# A nanobody on the flank of a four-helix bundle

The binder covered a helical face of a four-helix bundle protein from Bacteroidota, a mostly polar surface dotted with leucine and isoleucine. The binder was a nanobody (VHH) of 116 residues, numbered here sequentially, as is the target. Nothing was measured at the bench: structures and effects on binding alike are computed predictions.

Target sequence: MRNFKKYDIWKLSHALTLNIYQITQEFPSKERFQIISQMQRAAYSIPSNISEGAGRQSDKEFNRFLQYSLGSAHELEYFILLSKDLSYIDEKTYIQIDQRINILKSKMYSLSQRLIGG

Starting nanobody: QVQLVESGGGLVQPGGRLRLSCAASGFKSPGQYVQWYRQSPGTERELVAAIVVEVGIADYGDSVKGRFTISRDNAKTTVYLEMNSLKPEDTATYYCSALYGARTYWGRGTQVTVSS

The two are predicted to dock like this:
């Protein structure tokens, strides 16, 4: 059986999730149930789907959950851009987080290709 | 307030080795996500290496992959850049950058010169 905690994509996405919670603490309170909620959900959905997929027996099912994680990473990427455009985070922070999301996406894509191509 | 300090730069011959350090004074950690950038005169800053400090997972720019290693100490208070097989094109000012909460900080930079 797969141990989800051993995957770099899980470790990276979990660490990213913790940082998103810290970042959103500085957002205006009016966003608590709007952008804050959506960003946090997009963030924790990445490692959550990796965890669920790792519990599946087949590579095909694991890959299906990786696609859900990739979708959540794209959603988070949008919200980080939106946060920068709304001035909730500065340009320097946007660049760092955006780069981090793209590294994570690349690693998830690589695993997905291995699961497909075998 | 976070203060980043780079050290370890200098003059070295081609094929040589240097170790750069990035530390945050007054904090237990140099940050959550730490990057090394470099810049030569007349160029844009180039990402050299990055590390997610808590988990120790690193990534590298293509031009330094296999020659440079980013790491952190066991206490996670200092991030290092080990530079091996140095080339003249590695000559640049090297900057560390760190994310603390919602804010990103930069150091002043340290000069690395690779010259015969």
């Amino acid at each position: 059986m797969r141990n989800f905690k051993k995957y770099d994509i899980w470790k990276l996405s979990h660490a990213l999730t913790l940082n998103i919670y810290q970042i959103t603490q500085e957002f205006p309170s009016k966003e608590r149930f709007q952008i804050i909620s959506q960003m946090q959900r997009a963030a924790y959905s990445i490692p959550s789907n990796i965890s669920e997929g790792a519990g599946r027996q087949s590579d095909k099912e694991f890959n299906r959950f990786l696609q859900y994680s990739l979708g959540s990473a794209h959603e988070l990427e949008y919200f980080i851009l939106l946060s920068k455009d709304l001035s909730y985070i500065d340009e320097k922070t946007y660049i760092q987080i955006d780069q981090r999301i793209n590294i994570l996406k690349s690693k998830m894509y690589s695993l997905s290709q291995r699961l497909i191509g075998g | 307030q976070v203060q980043l300090v780079e050290s370890g730069g200098g003059l070295v011959q081609p094929g040589g080795r240097l170790r750069l350090s990035c530390a945050a004074s007054g904090f237990k950690s140099p940050g959550q996500y730490v990057q090394w950038y470099r810049q030569s005169p007349g160029t844009e800053r180039e990402l050299v290496a990055a590390i997610v400090v808590e988990v120790g997972i690193a990534d590298y720019g293509d031009s330094v992959k296999g020659r440079f290693t980013i790491s952190r100490d066991n206490a996670k208070t200092t991030v290092y850049l080990e530079m091996n097989s140095l080339k003249p094109e590695d000559t640049a000012t090297y900057y560390c950058s760190a994310l603390y909460g919602a804010r990103t900080y930069w150091g002043r930079g340290t000069q690395v010169t690779v010259s015969s």

Each mutant was made from the working design, the best so far, and compared with it. Mutations were carried forward only when the mutant replaced that design.

## 1. G31L and S97T

In the binder, Gly31 of CDR1 had no steady contact, while Ser97 of CDR3 hydrogen-bonded to target Gln96. Upon G31L and S97T, the complex was predicted to form more readily, and this became the working design.

Thr97 kept the hydrogen bond, and Leu31 found no lasting partner. Binder Leu47 gained packing on target Gln99, though some contacts elsewhere lapsed. Either substitution may have steadied its loop, but their effects cannot be separated.

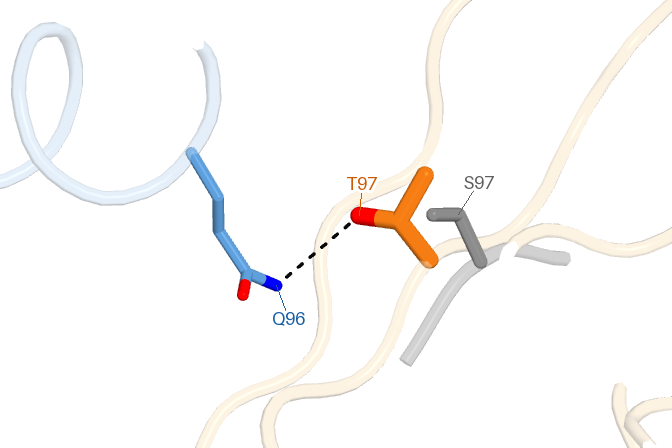
S97T beside target Gln96, with the old side chain gray, the new one orange and target residues blue. Here and below, any dashes link polar atoms that lie close in one sampled model; only those that persist from model to model count as bonds in the text.

## 2. T97K

Binder Thr97 hydrogen-bonded to target Gln96. The predicted consequence of T97K was greatly weakened binding.

Lysine only packed against Gln96, and binder Asp59 lost its salt bridge to target Lys107. A short hydroxyl side chain probably fits here better than a long, charged one.

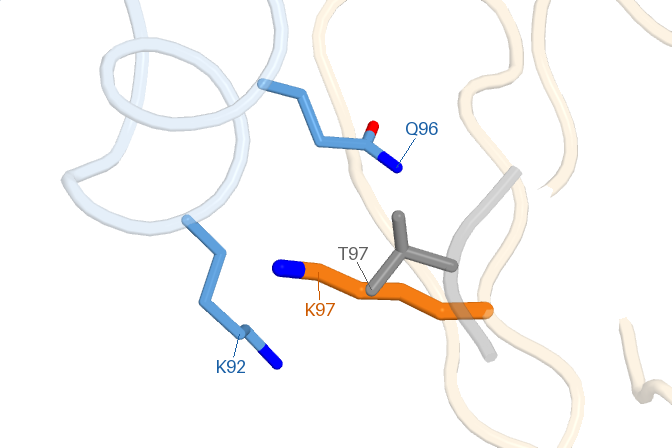
T97K with target Lys92 and Gln96.

## 3. Q32F, A58T and R103D

Binder Gln32 hydrogen-bonded to target Asn19 and Gln22; binder Ala58 and Arg103 just grazed target Lys107 and Thr93, respectively. In the model, Q32F, A58T and R103D strongly disfavored binding.

No reliable pose emerged. Phenylalanine cannot replace glutamine's hydrogen bonds, although the other mutations may share the blame.

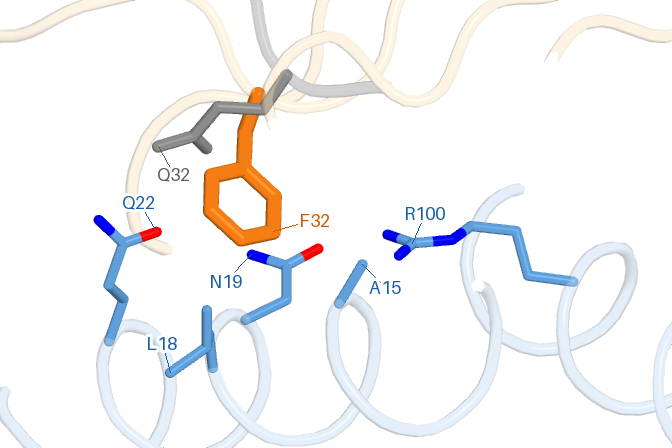
Q32F with target Asn19, Gln22 and Arg100.

## 4. Y33W

Tyr33, in the binder's CDR1, lay against target Gln96 and Arg100, with a backbone hydrogen bond to the former. Upon Y33W, the complex was expected to form far less readily.

The nanobody could not be placed with confidence, suggesting that the larger indole was hard to accommodate.

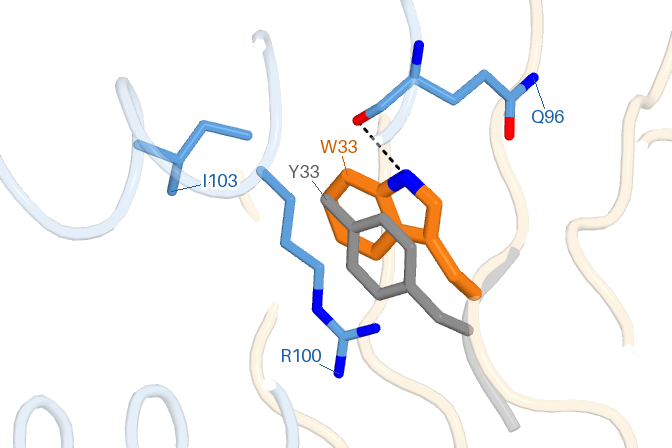
Y33W with target Gln96, Arg100 and Ile103.

## 5. I57K and G101T

Binder Ile57, in CDR2, rested on target Asp8, Lys11 and Leu12, and binder Gly101 brushed target Gln22. The computed consequence of I57K and G101T was much weaker binding.

The docking became uncertain. Lysine may have brought unwelcome charge near target Lys11, or threonine may have strained the CDR3 turn.

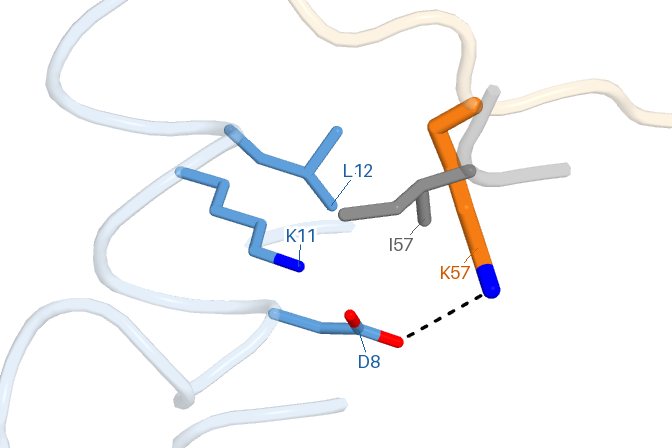
I57K with target Asp8, Lys11 and Leu12.

## 6. L99Q, A102G and T104D

In the binder's CDR3, Leu99 touched target Asn19 and bonded through its backbone to target Gln96, while Ala102 met target Glu26. Binder Thr104 contacted target Lys92, Thr93 and Gln96, hydrogen-bonding to the latter two. L99Q, A102G and T104D were predicted to disfavor binding heavily.

No dependable arrangement was found, perhaps because the loop gave up so much nonpolar surface at once.

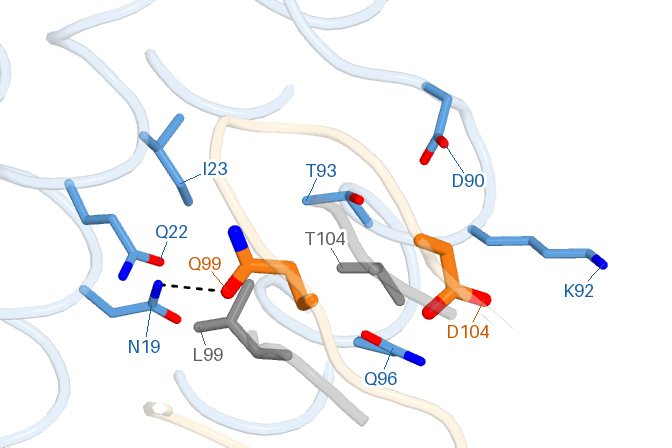
L99Q and T104D with target Asn19, Lys92, Thr93 and Gln96.

## 7. A102V and R103G

Binder Ala102 sat against target Glu26, and binder Arg103 skimmed target Thr93. Upon A102V and R103G, the modelled complex formed much less readily.

Its geometry was unresolved. Valine's branching could have crowded the contact, or glycine could have loosened the loop.

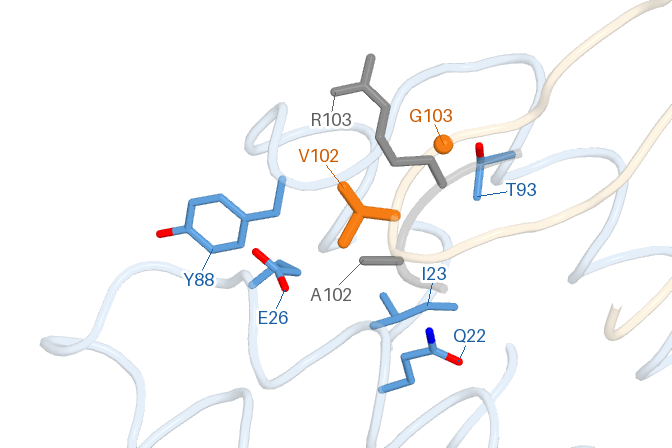
A102V and R103G with target Ile23, Glu26 and Thr93.

## 8. T97S and A102F

Binder Thr97 hydrogen-bonded to target Gln96, and binder Ala102 touched target Glu26. The expected consequence of T97S and A102F was sharply weakened binding.

The model offered no trustworthy pose. Serine had bonded to Gln96 in the starting design, so the bulky phenylalanine is the likelier cause, though it was not tested alone.

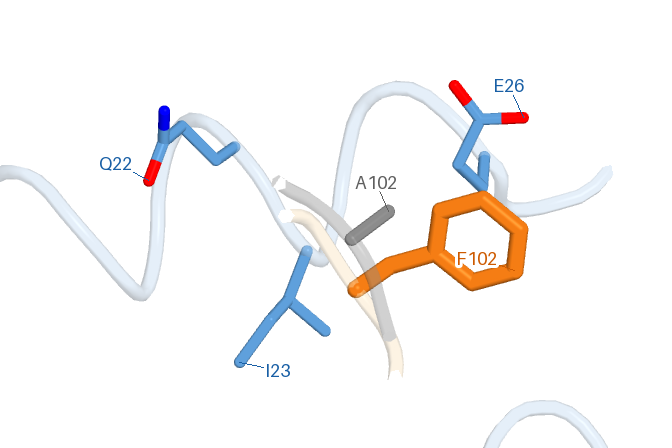
A102F with target Gln22, Ile23 and Glu26.

## 9. Y33Q and D59K

Binder Tyr33 contacted target Gln96 and Arg100. Binder Asp59, in CDR2, leaned on target Ile103 and formed a salt bridge with target Lys107. Y33Q and D59K strongly disfavored predicted binding.

Placement was again uncertain. Setting one lysine opposite another plausibly caused repulsion, leaving the glutamine's own effect unknown.

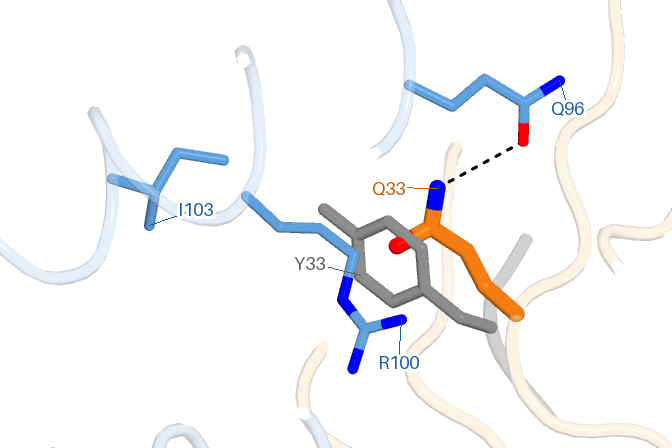
Y33Q with target Gln96, Arg100 and Ile103.

## 10. Q35W and D59E

Binder Gln35, in CDR1, packed against target Gln96 and Gln99, while binder Asp59 engaged target Ile103 and Lys107. Upon Q35W and D59E, the complex was predicted to form far less readily.

Trp35 kept that packing and hydrogen-bonded to Gln96, and Glu59 retained the salt bridge. However, binder Leu47, Leu99 and Thr104 each lost interactions, so the larger side chains may have unsettled the surrounding fit.

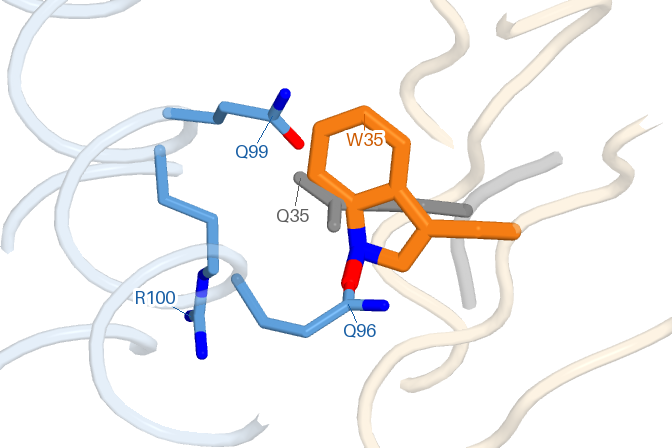
Q35W with target Gln96, Gln99 and Arg100.

## 11. I57V and G101R

Binder Ile57 covered target Asp8, Lys11 and Leu12; binder Gly101 lay at the fringe of target Gln22. The modelled consequence of I57V and G101R was a large loss of binding.

No convincing pose remained. As in mutant 5, lost isoleucine packing could not be distinguished from lost glycine flexibility.

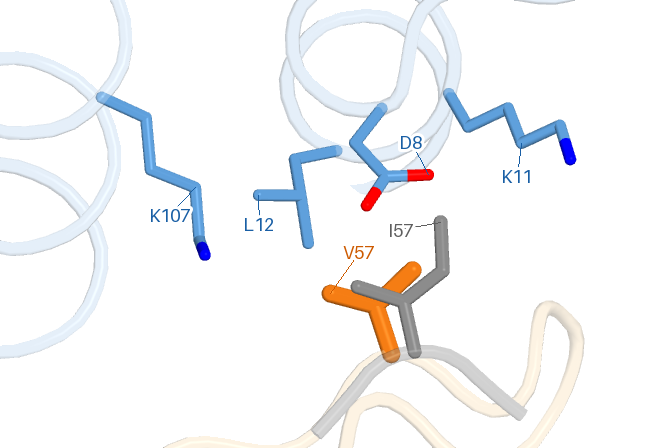
I57V with target Asp8, Lys11 and Leu12.

## 12. Y33N

Binder Tyr33 lay against target Gln96 and Arg100, its backbone bonded to Gln96. Y33N was predicted to favor binding, and this mutant became the working design.

Asn33 still packed on Arg100 and now hydrogen-bonded to it and to target Asn19, although binder Gln32 lost its hydrogen bonds. A compact amide seems to suit this polar spot better than a large ring.

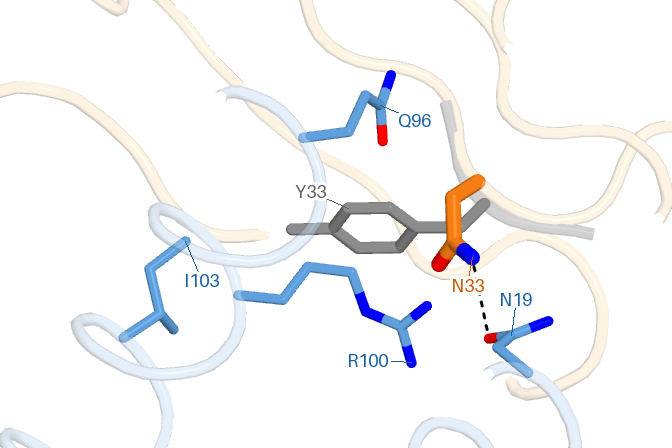
Y33N with target Asn19, Gln96 and Arg100.

## 13. Q35D, G56S and Y100S

Binder Gln35 touched target Gln96 and Gln99 and now hydrogen-bonded to Gln96; binder Gly56 and Tyr100 had no persistent contacts. Upon Q35D, G56S and Y100S, the computed complex formed more readily, and all three entered the working design.

Asp35 formed a salt bridge with target Arg100, which exchanged its hydrogen bond to binder Asn33 for one to the backbone of binder Ile51. Binder Gln32 regained target Gln22. The charge pairing is an attractive explanation, but the serines, though without steady contacts, may have helped indirectly.

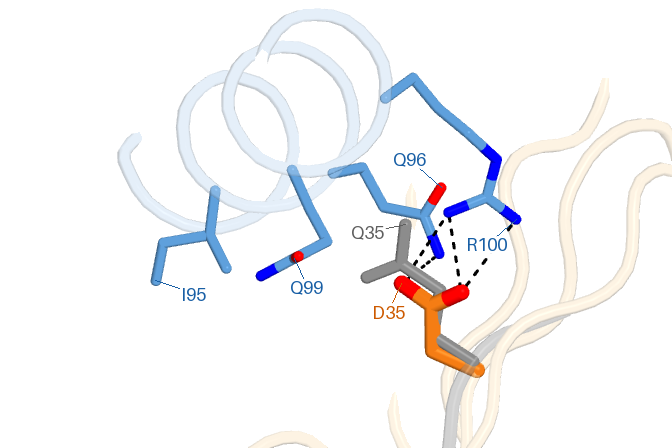
Q35D with target Gln96, Gln99 and Arg100.

## 14. N33L, A50M and I57L

Binder Asn33 hydrogen-bonded to target Asn19 and packed on target Arg100. Binder Ala50 scarcely reached target Arg100 and Ile103, while binder Ile57 covered target Asp8, Lys11 and Leu12. The predicted consequence of N33L, A50M and I57L was much weaker binding.

Leu33 and Met50 added packing, but the hydrogen bond to Asn19 vanished and Leu57 missed Lys11. Extra hydrophobic bulk apparently did not compensate.

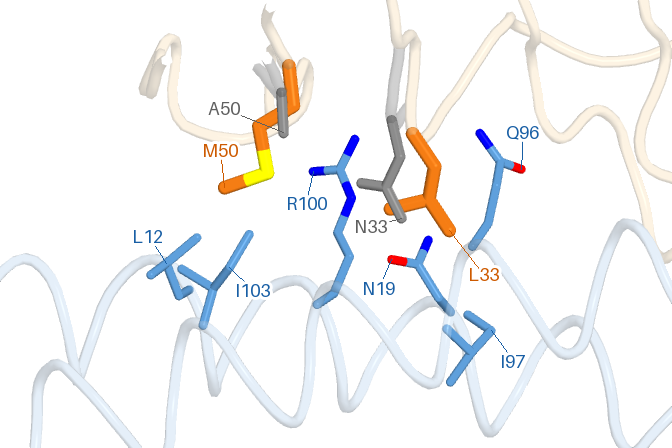
N33L and A50M with target Asn19, Arg100 and Ile103.

## 15. L99V

Binder Leu99 spanned target Asn19 and Gln96. In the model, L99V strongly disfavored binding.

Valine kept Gln96 but lost Asn19, and new contacts elsewhere did not make up for it. Leucine's reach across both helices probably matters.

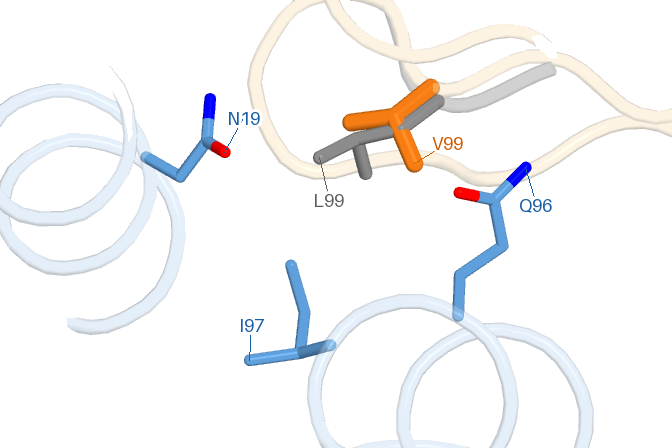
L99V with target Asn19, Gln96 and Ile97.

## 16. D35Y, I51Q and A102H

Binder Asp35 and the backbone of binder Ile51 both held target Arg100, and binder Ala102 touched target Glu26. Upon D35Y, I51Q and A102H, the complex was expected to form much less readily.

Tyr35 packed against target Gln96, Gln99 and Arg100 without a salt bridge, Gln51 lost contact, and His102 stayed on Glu26. A looser grip on Arg100 is a plausible cause.

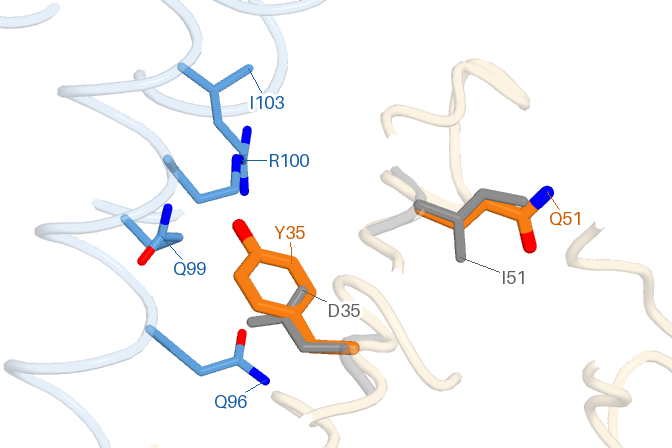
D35Y and I51Q with target Gln96, Gln99 and Arg100.

## 17. I57L, D59N and L99Y

Binder Ile57 rested on target Asp8, Lys11 and Leu12, binder Asp59 on target Ile103 and Lys107, and binder Leu99 on target Asn19 and Gln96. The computed consequence of I57L, D59N and L99Y was severely weakened binding.

The pose was left in doubt. Altered packing, the missing charge and tyrosine's bulk could each have contributed.

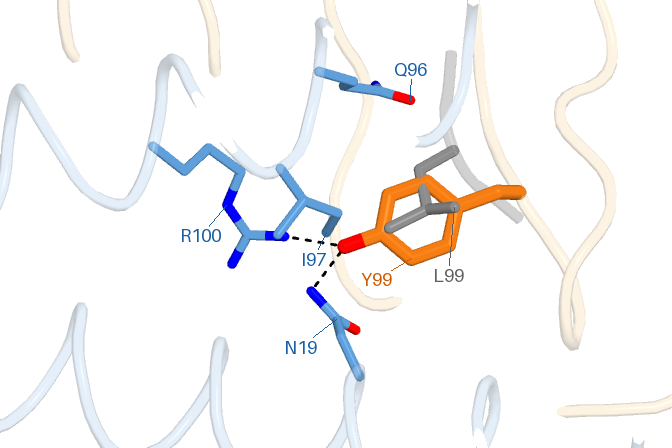
L99Y with target Asn19, Gln96 and Arg100.

## 18. D35T, I57K and D59L

Binder Asp35 and Asp59 paired with target Arg100 and Lys107, respectively, and binder Ile57 lay on target Asp8, Lys11 and Leu12. D35T, I57K and D59L were predicted to disfavor binding strongly.

The nanobody shifted: Lys57 joined Leu59 on target Ile103, and Thr35 only grazed target Gln96 and Gln99. Losing the salt bridges and the isoleucine packing together probably released the original pose.

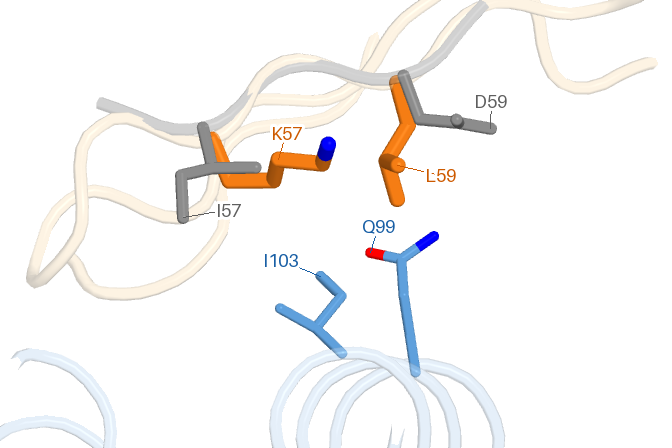
I57K and D59L with target Gln99 and Ile103, the old binder laid onto the new pose.

## What the target wants from a binder

The best design was mutant 13, carrying G31L, Y33N, Q35D, G56S, S97T and Y100S. Its predicted binding was far better than the starting design's, with a confidently modelled interface.

Final nanobody: QVQLVESGGGLVQPGGRLRLSCAASGFKSPLQNVDWYRQSPGTERELVAAIVVEVSIADYGDSVKGRFTISRDNAKTTVYLEMNSLKPEDTATYYCTALSGARTYWGRGTQVTVSS

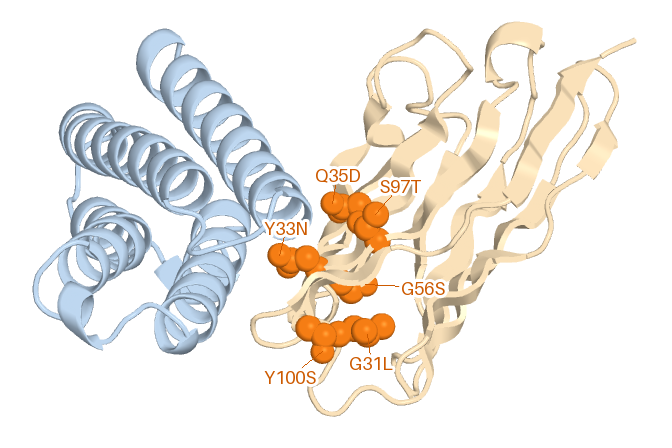
The final complex, target pale blue and binder pale orange, with side chains that differ from the start as orange spheres.

The predictions favor compact polar side chains at the centre: binder Asn33 for target Asn19, and binder Thr97 for target Gln96. They also favor acids opposite the basic residues, with binder Asp35 facing target Arg100 and binder Asp59 facing target Lys107. Binder Gln32 and Thr104 add hydrogen bonds to target Gln22 and Thr93, respectively.

The preferred packing comes from binder Leu99, reaching target Asn19 and Gln96, and from binder Val52 and Ile57 over target Leu12. Binder Leu47 and Trp106 add framework contacts with target Gln99 and Lys92, respectively.

The clearest things to avoid in the binder, each predicted from a single mutation, are tryptophan at 33, lysine at 97 and valine at 99. Evidence from combined mutations argues more tentatively against aromatic rings at 35, removing either acid, or replacing Ile57, Gly101 or Ala102.